# Editing an antibody Fv against an HTH cro/C1-type domain-containing protein

The target is an HTH cro/C1-type domain-containing protein: MSQQHRKWNELVKERIEKRGWSQTDLAIVVGVSPSTITQLFKDGKGSDDLKLRINKKLRINEPWEKFED

The starting Fv, numbered sequentially along each chain, is: VH: QVQLVQSGAEVKKPGASVKVSCKGSGYTFANHAIHWVRQAPGQRLEWIGEIDPKDGSTRYNQKFKGRVTLTVDISASTAYMELSSLRSEDTAVYYCARATSLILLLEIWGQGTLVTVSS VL: DVVMTQSPLSLPVTPGEPASISCRSSQSLLKRYGLPLLNWYLQKPGQSPQLLIYGASVRMSGVPDRFSGSGSGTDFTLKISRVEAEDVGVYYCMQTSQYPFTFGQGTKVEIK

This is the structural model for those sequences.
């Protein structure tokens, strides 16, 4: 899993914690299975559409270039 | 890692009270409700009540109304369940569980605390 | 209170065979986010309950796909397509549609 994806994962986890959400809550909000969220965080697997929906729900506005090394 | 660790087993006499602790770690304690569930030997799981750590608000199963008190100590990341006027029927394993916030799912459970009430 | 009724209460199963567990509620269960407020737990011997399925049909992460849930309204089913030794324990349905939250009696699945 890339460093870019790890940095994004950390931001996502921070944002859901501030909202009082578990990862299961994130899955419900974006309309995917809990295992889809687990694989996204563990392996970096996930569609661009899923990542965009997560960014929208969590107000993550940073461009992907900002997560690059 | 998110976990809930409960206090150890208790032996009590009828008419006494017991207070079970439940310490949360690996998450922001104030952000997630704590529920309490018990299981008497050979019996089904039974929901006791819930507490929201943010404002201390509680809801109790009417079966236990007047005998159960749920509290939290946010600085210690610990929830407490106190059950008074104990009877032999209160002999059970008592669990705490952390709920998800959007749909109530008891996703993370403590290890359980055996409370034995005997004369 | 909403009464949850499971059947069978005891279910001896030969390894590799299917198992099916029924759960009925005394009242129709509400939905939230399009999901019936019905959950399935497994309590393995000597362990705390483990959430398997929520919303009647959604598997938790790490739950094998041999587990499936279905149903709506008052009738719900948990199926195990091929029972394995690690599946032994007591299965509970739980409703969270209205207070107090209530569990079924449990279905003990064991290897015969």
């Amino acid at each position: 899993m890339s460093q870019q994806h790890r940095k994004w994962n950390e931001l996502v986890k921070e944002r859901i914690e501030k909202r009082g959400w578990s990862q299961t809550d994130l899955a419900i909000v974006v309309g995917v299975s809990p295992s889809t969220i687990t694989q996204l965080f563990k392996d970096g697997k996930g569609s661009d559409d899923l990542k965009l929906r997560i960014n929208k729900k969590l107000r993550i506005n940073e461009p992907w270039e900002k997560f690059e090394d | 890692q998110v976990q809930l660790v409960q206090s150890g087993a208790e032996v009590k006499k009828p008419g006494a009270s017991v207070k079970v602790s439940c310490k949360g770690s690996g998450y922001t304690f104030a952000n997630h409700a704590i529920h309490w569930v018990r299981q008497a030997p050979g019996q089904r799981l039974e929901w006791i009540g819930e507490i929201d750590p943010k404002d201390g608000s509680t809801r109790y199963n009417q079966k236990f109304k007047g005998r159960v008190t749920l509290t939290v100590d946010i600085s210690a990341s610990t929830a407490y369940m106190e059950l008074s006027s104990l009877r032999s029927e209160d002999t059970a394993v008592y669990y705490c569980a952390r709920a998800t916030s959007l749909i109530l799912l008891l996703e993370i459970w403590g290890q359980g605390t055996l409370v034995t009430v005997s004369s | 209170d909403v009464v949850m009724t499971q059947s069978p209460l005891s279910l001896p199963v030969t390894p590799g065979e299917p198992a099916s567990i029924s759960c009925r509620s005394s009242q129709s269960l509400l939905k939230r986010y399009g999901l019936p407020l019905l959950n399935w737990y497994l309590q393995k011997p000597g362990q705390s309950p483990q959430l398997l399925i929520y919303g009647a049909s959604v598997r938790m992460s790490g739950v094998p796909d041999r587990f499936s849930g279905s149903g709506s309204g008052t009738d719900f089913t948990l199926k195990i397509s091929r029972v394995e030794a690690e599946d032994v324990g007591v299965y509970y349905c739980m409703q969270t549609s209205q207070y107090p939250f209530t569990f079924g009696q449990g279905t003990k699945v064991e290897i015969k």

All structures and changes in binding described here are predicted, not measured.

## Heavy-chain Glu107Tyr

In the Glu107Tyr variant, predicted recognition of the target is far poorer than in the starting design, which remains the reference (the best design so far). Glu107, in CDR-H3, hydrogen-bonds to target Thr24. With tyrosine there, no reliable bound arrangement emerges, suggesting that a bulky, neutral ring cannot replace the carboxylate.

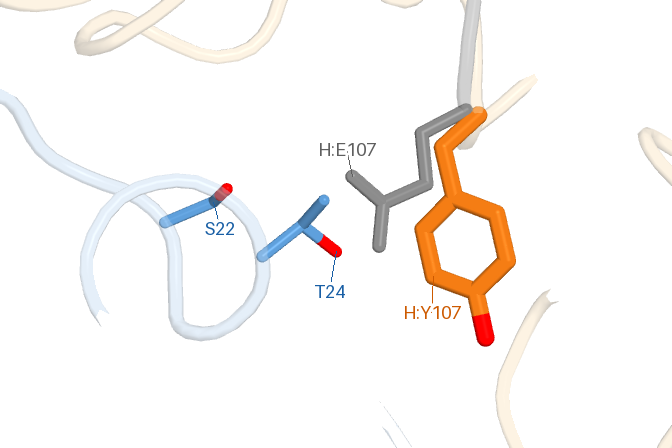
Heavy-chain Glu107Tyr is overlaid on the earlier pose, with the old side chain gray, the new one orange, and target Ser22 and Thr24 blue. Each close-up shows one of several predicted models, with close polar atoms joined by dashes; only those that persist from model to model count as bonds in the text.

## Light-chain Leu30Pro

With Leu30Pro, predicted binding improves greatly, and the variant becomes the reference. Neither residue at this CDR-L1 position makes a lasting target contact, so contacts do not explain the gain. Proline restricts the backbone and may favor a useful loop shape.

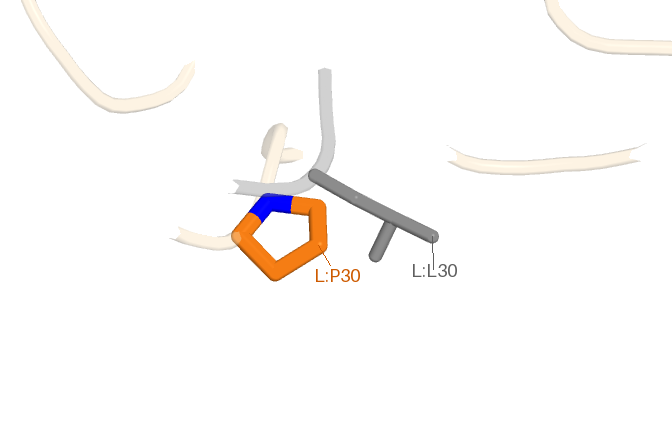
Light-chain Leu30Pro is shown, with no target residue near enough to draw.

## Light-chain Tyr54Trp

For the binder carrying Tyr54Trp, modelled association is strongly disfavored relative to the reference. This framework tyrosine lies against target Thr24, Ile28 and Pro34, whereas tryptophan keeps only Ile28. Although new contacts form elsewhere, heavy-chain His32 loses a hydrogen bond to target Glu17, and heavy-chain Leu102 leaves target Val29. The larger ring probably fits this surface poorly.

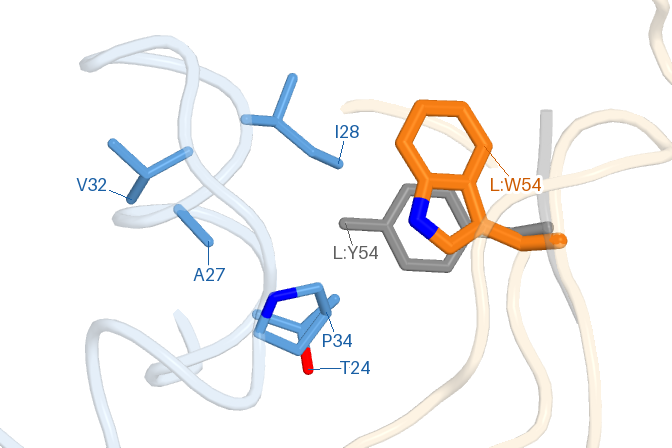
Light-chain Tyr54Trp appears with target Thr24, Ile28 and Pro34.

## Heavy-chain Leu104Pro

The binder bearing Leu104Pro is predicted to engage the target more tightly than the reference does, and replaces it. This CDR-H3 position has no persistent target contact before or after, and heavy-chain Ser101 loses its hydrogen bond to the target Gly20 backbone. The benefit may lie in loop conformation.

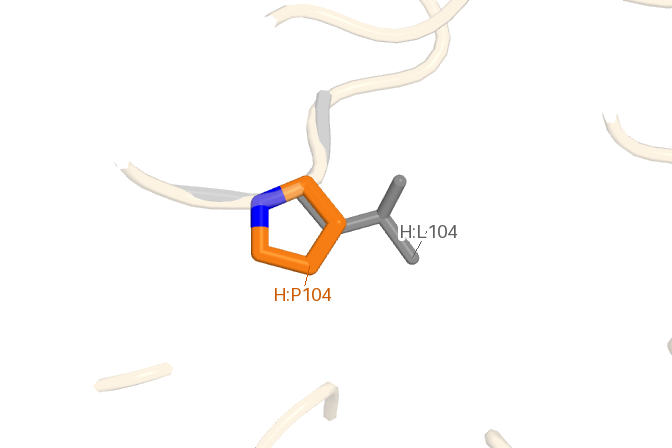
Heavy-chain Leu104Pro is shown, with no target residue nearby.

## Heavy-chain Ser57Glu

The Ser57Glu variant is computed to bind less strongly than the reference. Neither side chain at this CDR-H2 position settles against the target, so the contacts leave the loss unexplained.

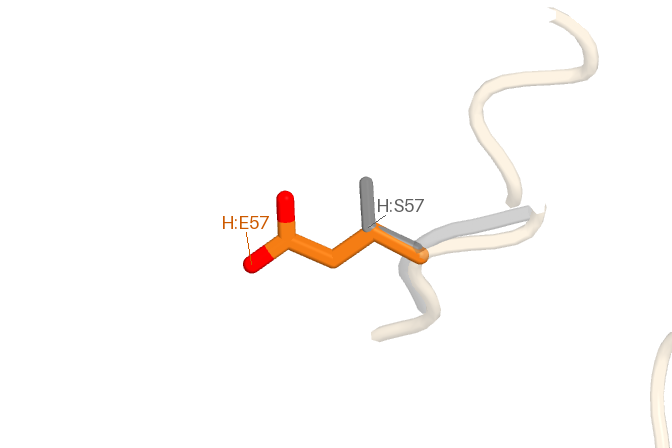
Heavy-chain Ser57Glu is shown, with no target residue in drawing range.

## Heavy-chain Asn31Ser + Glu107Asp

In the Asn31Ser + Glu107Asp variant, predicted recognition is poorer than in the reference. In CDR-H1, Asn31 hydrogen-bonds to the target Glu17 backbone, while serine instead rests against target Gly20. Heavy-chain Glu107 bonds to target Ser22 and Thr24, but aspartate only grazes Ser22. Heavy-chain His32 also loses its bond to target Glu17. Both replacements may be too short, though their effects cannot be separated.

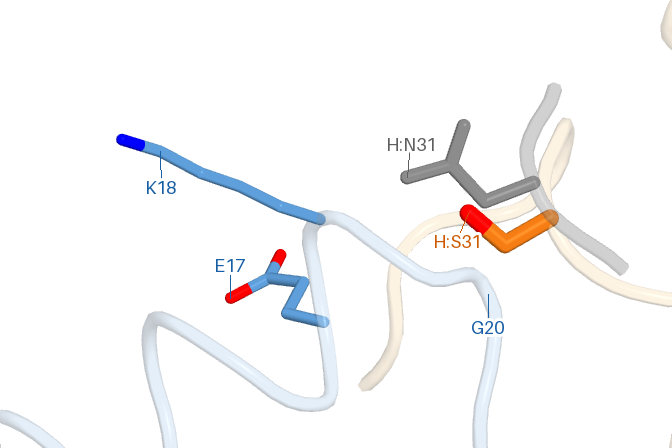
Heavy-chain Asn31Ser appears with target Glu17, Lys18 and Gly20.

## Heavy-chain Asp52Lys + Leu102His

With Asp52Lys + Leu102His, predicted binding improves, and both edits join the reference. Position 52, in CDR-H2, has no stable target contact in either form. In CDR-H3, Leu102 lies against target Trp21, Asp25, Ile28 and Val29, with a backbone hydrogen bond to Asp25. Histidine gives up Ile28, keeps the rest and adds a side-chain bond to Asp25.

Heavy-chain Ser101 also gains a bond to target Asp25, while light-chain Leu35 draws back from target Ile28. Better pairing with the target carboxylate plausibly helps, but neither edit is tested alone.

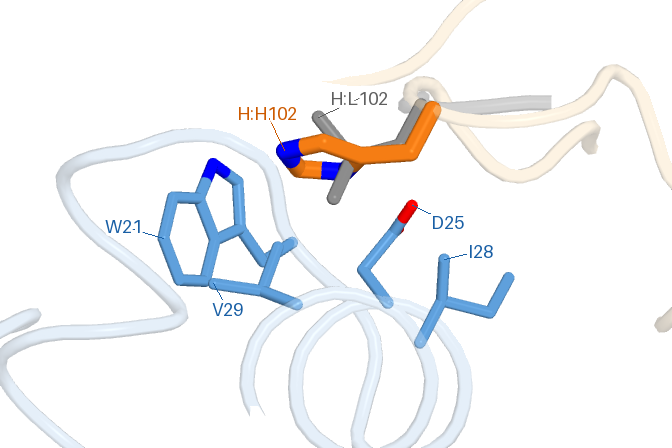
Heavy-chain Leu102His appears with target Trp21, Asp25, Ile28 and Val29.

## Heavy-chain Asn31Asp

For the binder carrying Asn31Asp, modelled association is disfavored relative to the reference. As with serine, the hydrogen bond to the target Glu17 backbone gives way to contact with target Gly20. Packing against target Glu17 and Pro34 also thins. Aspartate matches asparagine in size but lacks its amide donor, which suggests that a well-placed donor matters here.

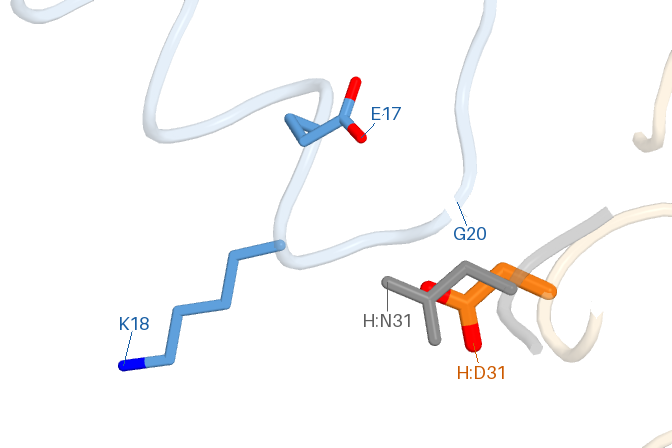
Heavy-chain Asn31Asp appears with target Glu17, Lys18 and Gly20.

## Heavy-chain Ser101Thr

The binder bearing Ser101Thr is expected to engage the target about as tightly as the reference, which stays unchanged. This CDR-H3 residue keeps its backbone hydrogen bond to target Asp25, while its hydroxyl switches from Asp25 to the target Gly20 backbone. The exchange appears roughly even.

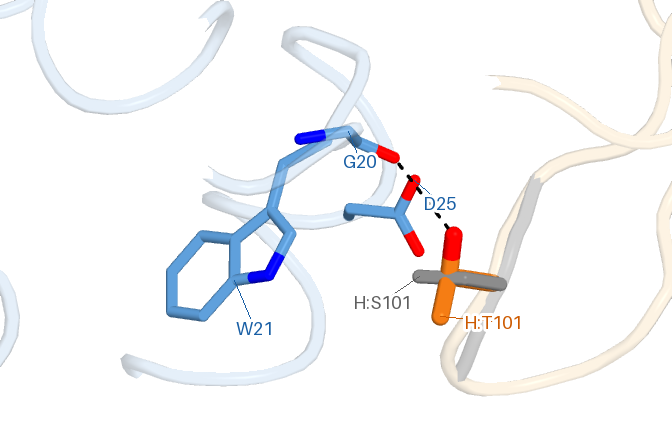
Heavy-chain Ser101Thr appears with target Gly20, Trp21 and Asp25.

## Heavy-chain His32Tyr

The His32Tyr variant is computed to bind about as strongly as the reference and is not carried forward. Tyrosine preserves this CDR-H1 residue's hydrogen bond to target Glu17 and its contacts with target Gly20 and Trp21. It adds packing against Glu17 and a bond to the Trp21 backbone, yet these bring no evident advantage.

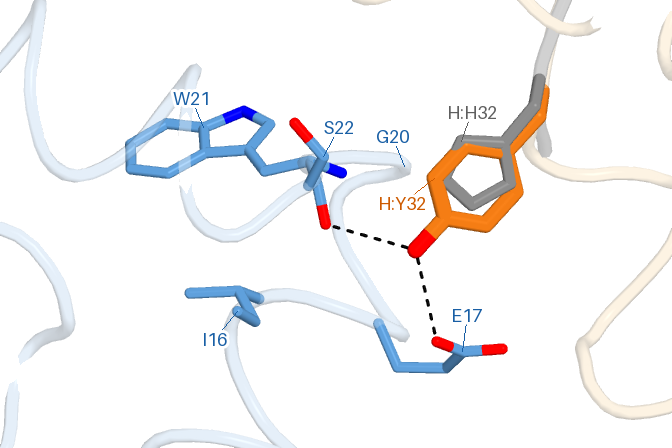
Heavy-chain His32Tyr appears with target Glu17, Gly20 and Trp21.

## Heavy-chain Ser101Phe + light-chain Leu35Ile

In the Ser101Phe + Leu35Ile variant, predicted recognition about equals that of the reference, and neither edit is kept. Phenylalanine trades serine's side-chain bond to target Asp25 for packing against target Trp21, retaining the backbone bond. In CDR-L1, isoleucine loses leucine's faint contact with target Ile28, which heavy-chain Ile103 also leaves. The gains and losses may cancel.

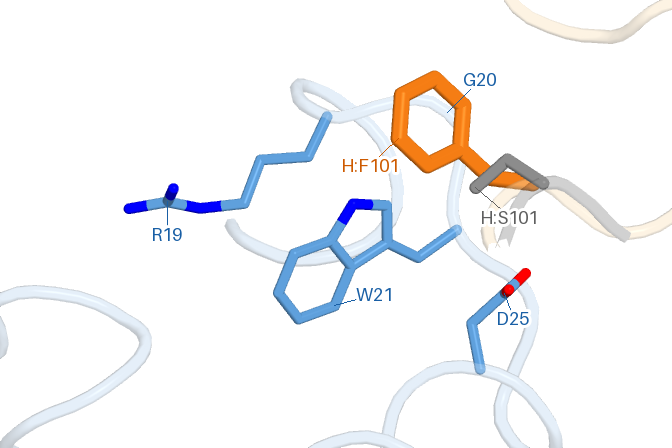
Heavy-chain Ser101Phe appears with target Arg19, Gly20, Trp21 and Asp25.

## Heavy-chain Leu105Phe + light-chain Tyr33Phe

With Leu105Phe + Tyr33Phe, predicted binding weakens sharply. In CDR-H3, Leu105 only brushes target Thr24 and Ile28, whereas phenylalanine sits against Ile28. Light-chain position 33, in CDR-L1, contacts target Ile28 with either ring. These contacts do not account for the drop; the added bulk or the missing hydroxyl could be responsible.

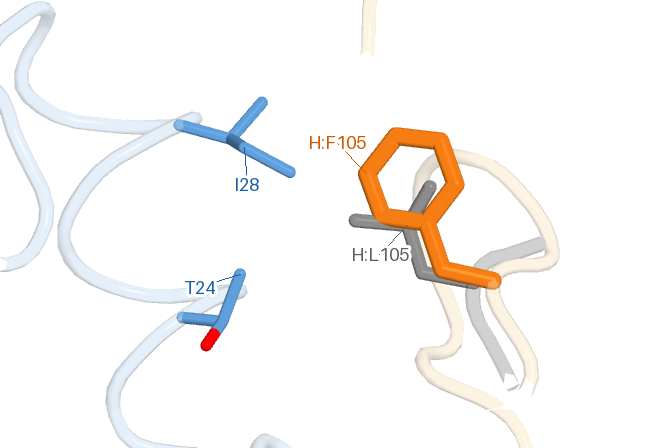
Heavy-chain Leu105Phe appears with target Thr24 and Ile28.

## Light-chain Val58Thr

For the binder carrying Val58Thr, modelled association is on par with the reference, so valine stays. Both side chains at this CDR-L2 position rest against target Pro34, and light-chain Leu35 regains packing with target Ile28. Their shared branched shape seems to matter more than polarity.

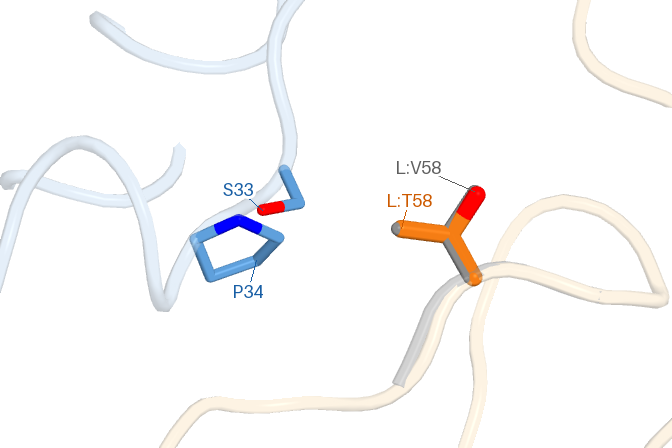
Light-chain Val58Thr appears with target Ser33 and Pro34.

## Heavy-chain His32Asp

The binder bearing His32Asp is predicted to engage the target far less tightly than the reference does. Aspartate loses the bond to target Glu17 and the contact with target Trp21, and scarcely reaches target Gly20. Heavy-chain Thr28 also stops packing against Glu17. Since tyrosine is tolerated, the likely causes are loss of the ring and a negative charge near the target glutamate.

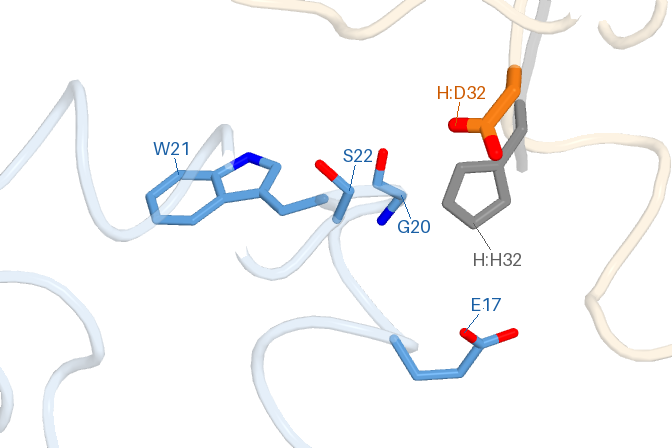
Heavy-chain His32Asp appears with target Glu17, Gly20, Trp21 and Ser22.

## Heavy-chain Ser101Gly + Leu105Thr

The Ser101Gly + Leu105Thr variant is computed to bind much less strongly than the reference. Glycine keeps only the backbone bond to target Asp25, and threonine loses leucine's marginal contacts with target Thr24 and Ile28, although heavy-chain His102 now reaches Ile28. A more flexible or less well packed CDR-H3 could be the cause, but neither edit is isolated.

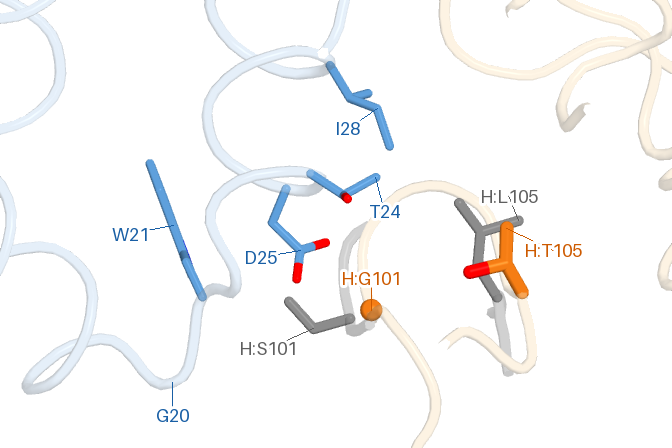
Heavy-chain Ser101Gly + Leu105Thr appears with target Gly20, Trp21, Thr24, Asp25 and Ile28.

## Heavy-chain Arg98Gln

In the Arg98Gln variant, predicted recognition is far poorer than in the reference. Arg98, at the base of CDR-H3, only skims target Ser22, yet with glutamine the complex cannot be modelled reliably. So faint a contact explains little; arginine may instead support the loop or balance nearby charge.

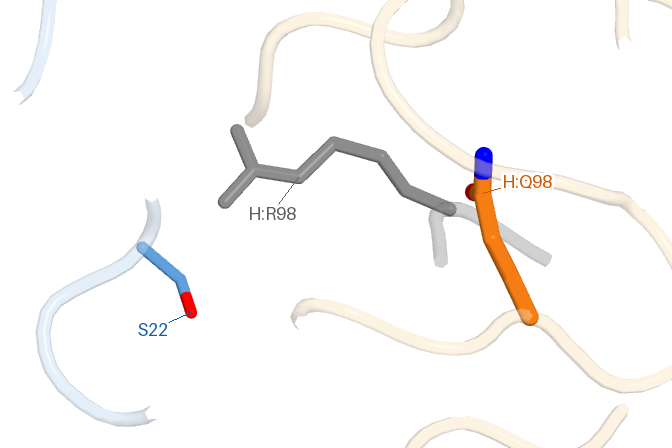
Heavy-chain Arg98Gln appears with target Ser22.

## Light-chain Tyr54Asn

With Tyr54Asn, predicted binding weakens greatly. Asparagine maintains none of tyrosine's contacts with target Thr24, Ile28 and Pro34, and the binder shifts on the target. Together with the tryptophan trial, this suggests that the site suits a ring of tyrosine's size.

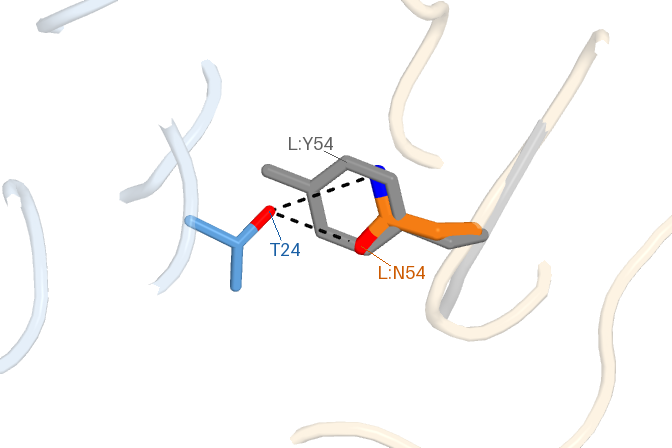
Light-chain Tyr54Asn appears with target Thr24, the old binder overlaid on the new pose.

## The resulting design

The best design carries light-chain Leu30Pro and heavy-chain Asp52Lys + Leu102His + Leu104Pro. It has a confidently modelled interface and is predicted to bind far better than the start.

Its sequence is: VH: QVQLVQSGAEVKKPGASVKVSCKGSGYTFANHAIHWVRQAPGQRLEWIGEIKPKDGSTRYNQKFKGRVTLTVDISASTAYMELSSLRSEDTAVYYCARATSHIPLLEIWGQGTLVTVSS VL: DVVMTQSPLSLPVTPGEPASISCRSSQSLPKRYGLPLLNWYLQKPGQSPQLLIYGASVRMSGVPDRFSGSGSGTDFTLKISRVEAEDVGVYYCMQTSQYPFTFGQGTKVEIK

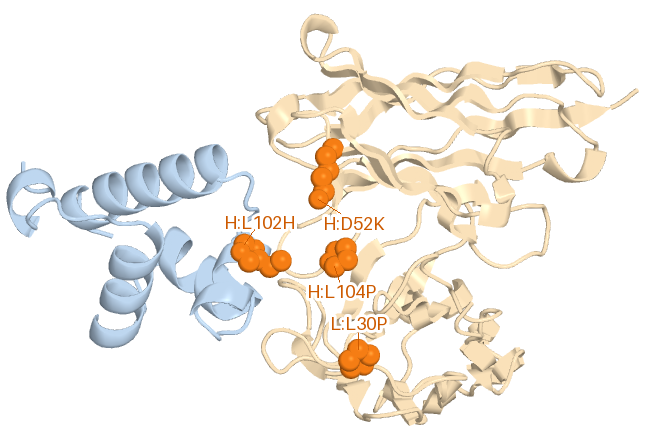
The whole complex shows the target in pale blue, the binder in pale orange and the side chains changed from the start as orange spheres.

## What this target wants from a binder

The predictions favor hydrogen-bond donors facing the target's acidic residues. Target Glu17 is held by heavy-chain Thr28, Asn31 and a polar ring, histidine or tyrosine, at position 32. Target Asp25 is held by the backbone of heavy-chain positions 101 and 102 and by their serine and histidine side chains, although threonine serves equally at 101. Heavy-chain Glu107 supplies a long acceptor for target Ser22 and Thr24.

Nonpolar packing is favored around target Ile28 and Pro34. Light-chain Tyr54 spans both, flanked by heavy-chain Ile103, light-chain Tyr33 and a small branched residue at light-chain 58, while light-chain Ser61 bonds to target Thr38. Behind the interface, the predictions favor prolines at light-chain 30 and heavy-chain 104, and retaining heavy-chain Arg98.

They disfavor aspartate at heavy-chain 31 or 32, tyrosine at heavy-chain 107, and tryptophan or asparagine at light-chain 54. Replacing heavy-chain Leu105 also warrants caution, though that evidence comes only from paired edits.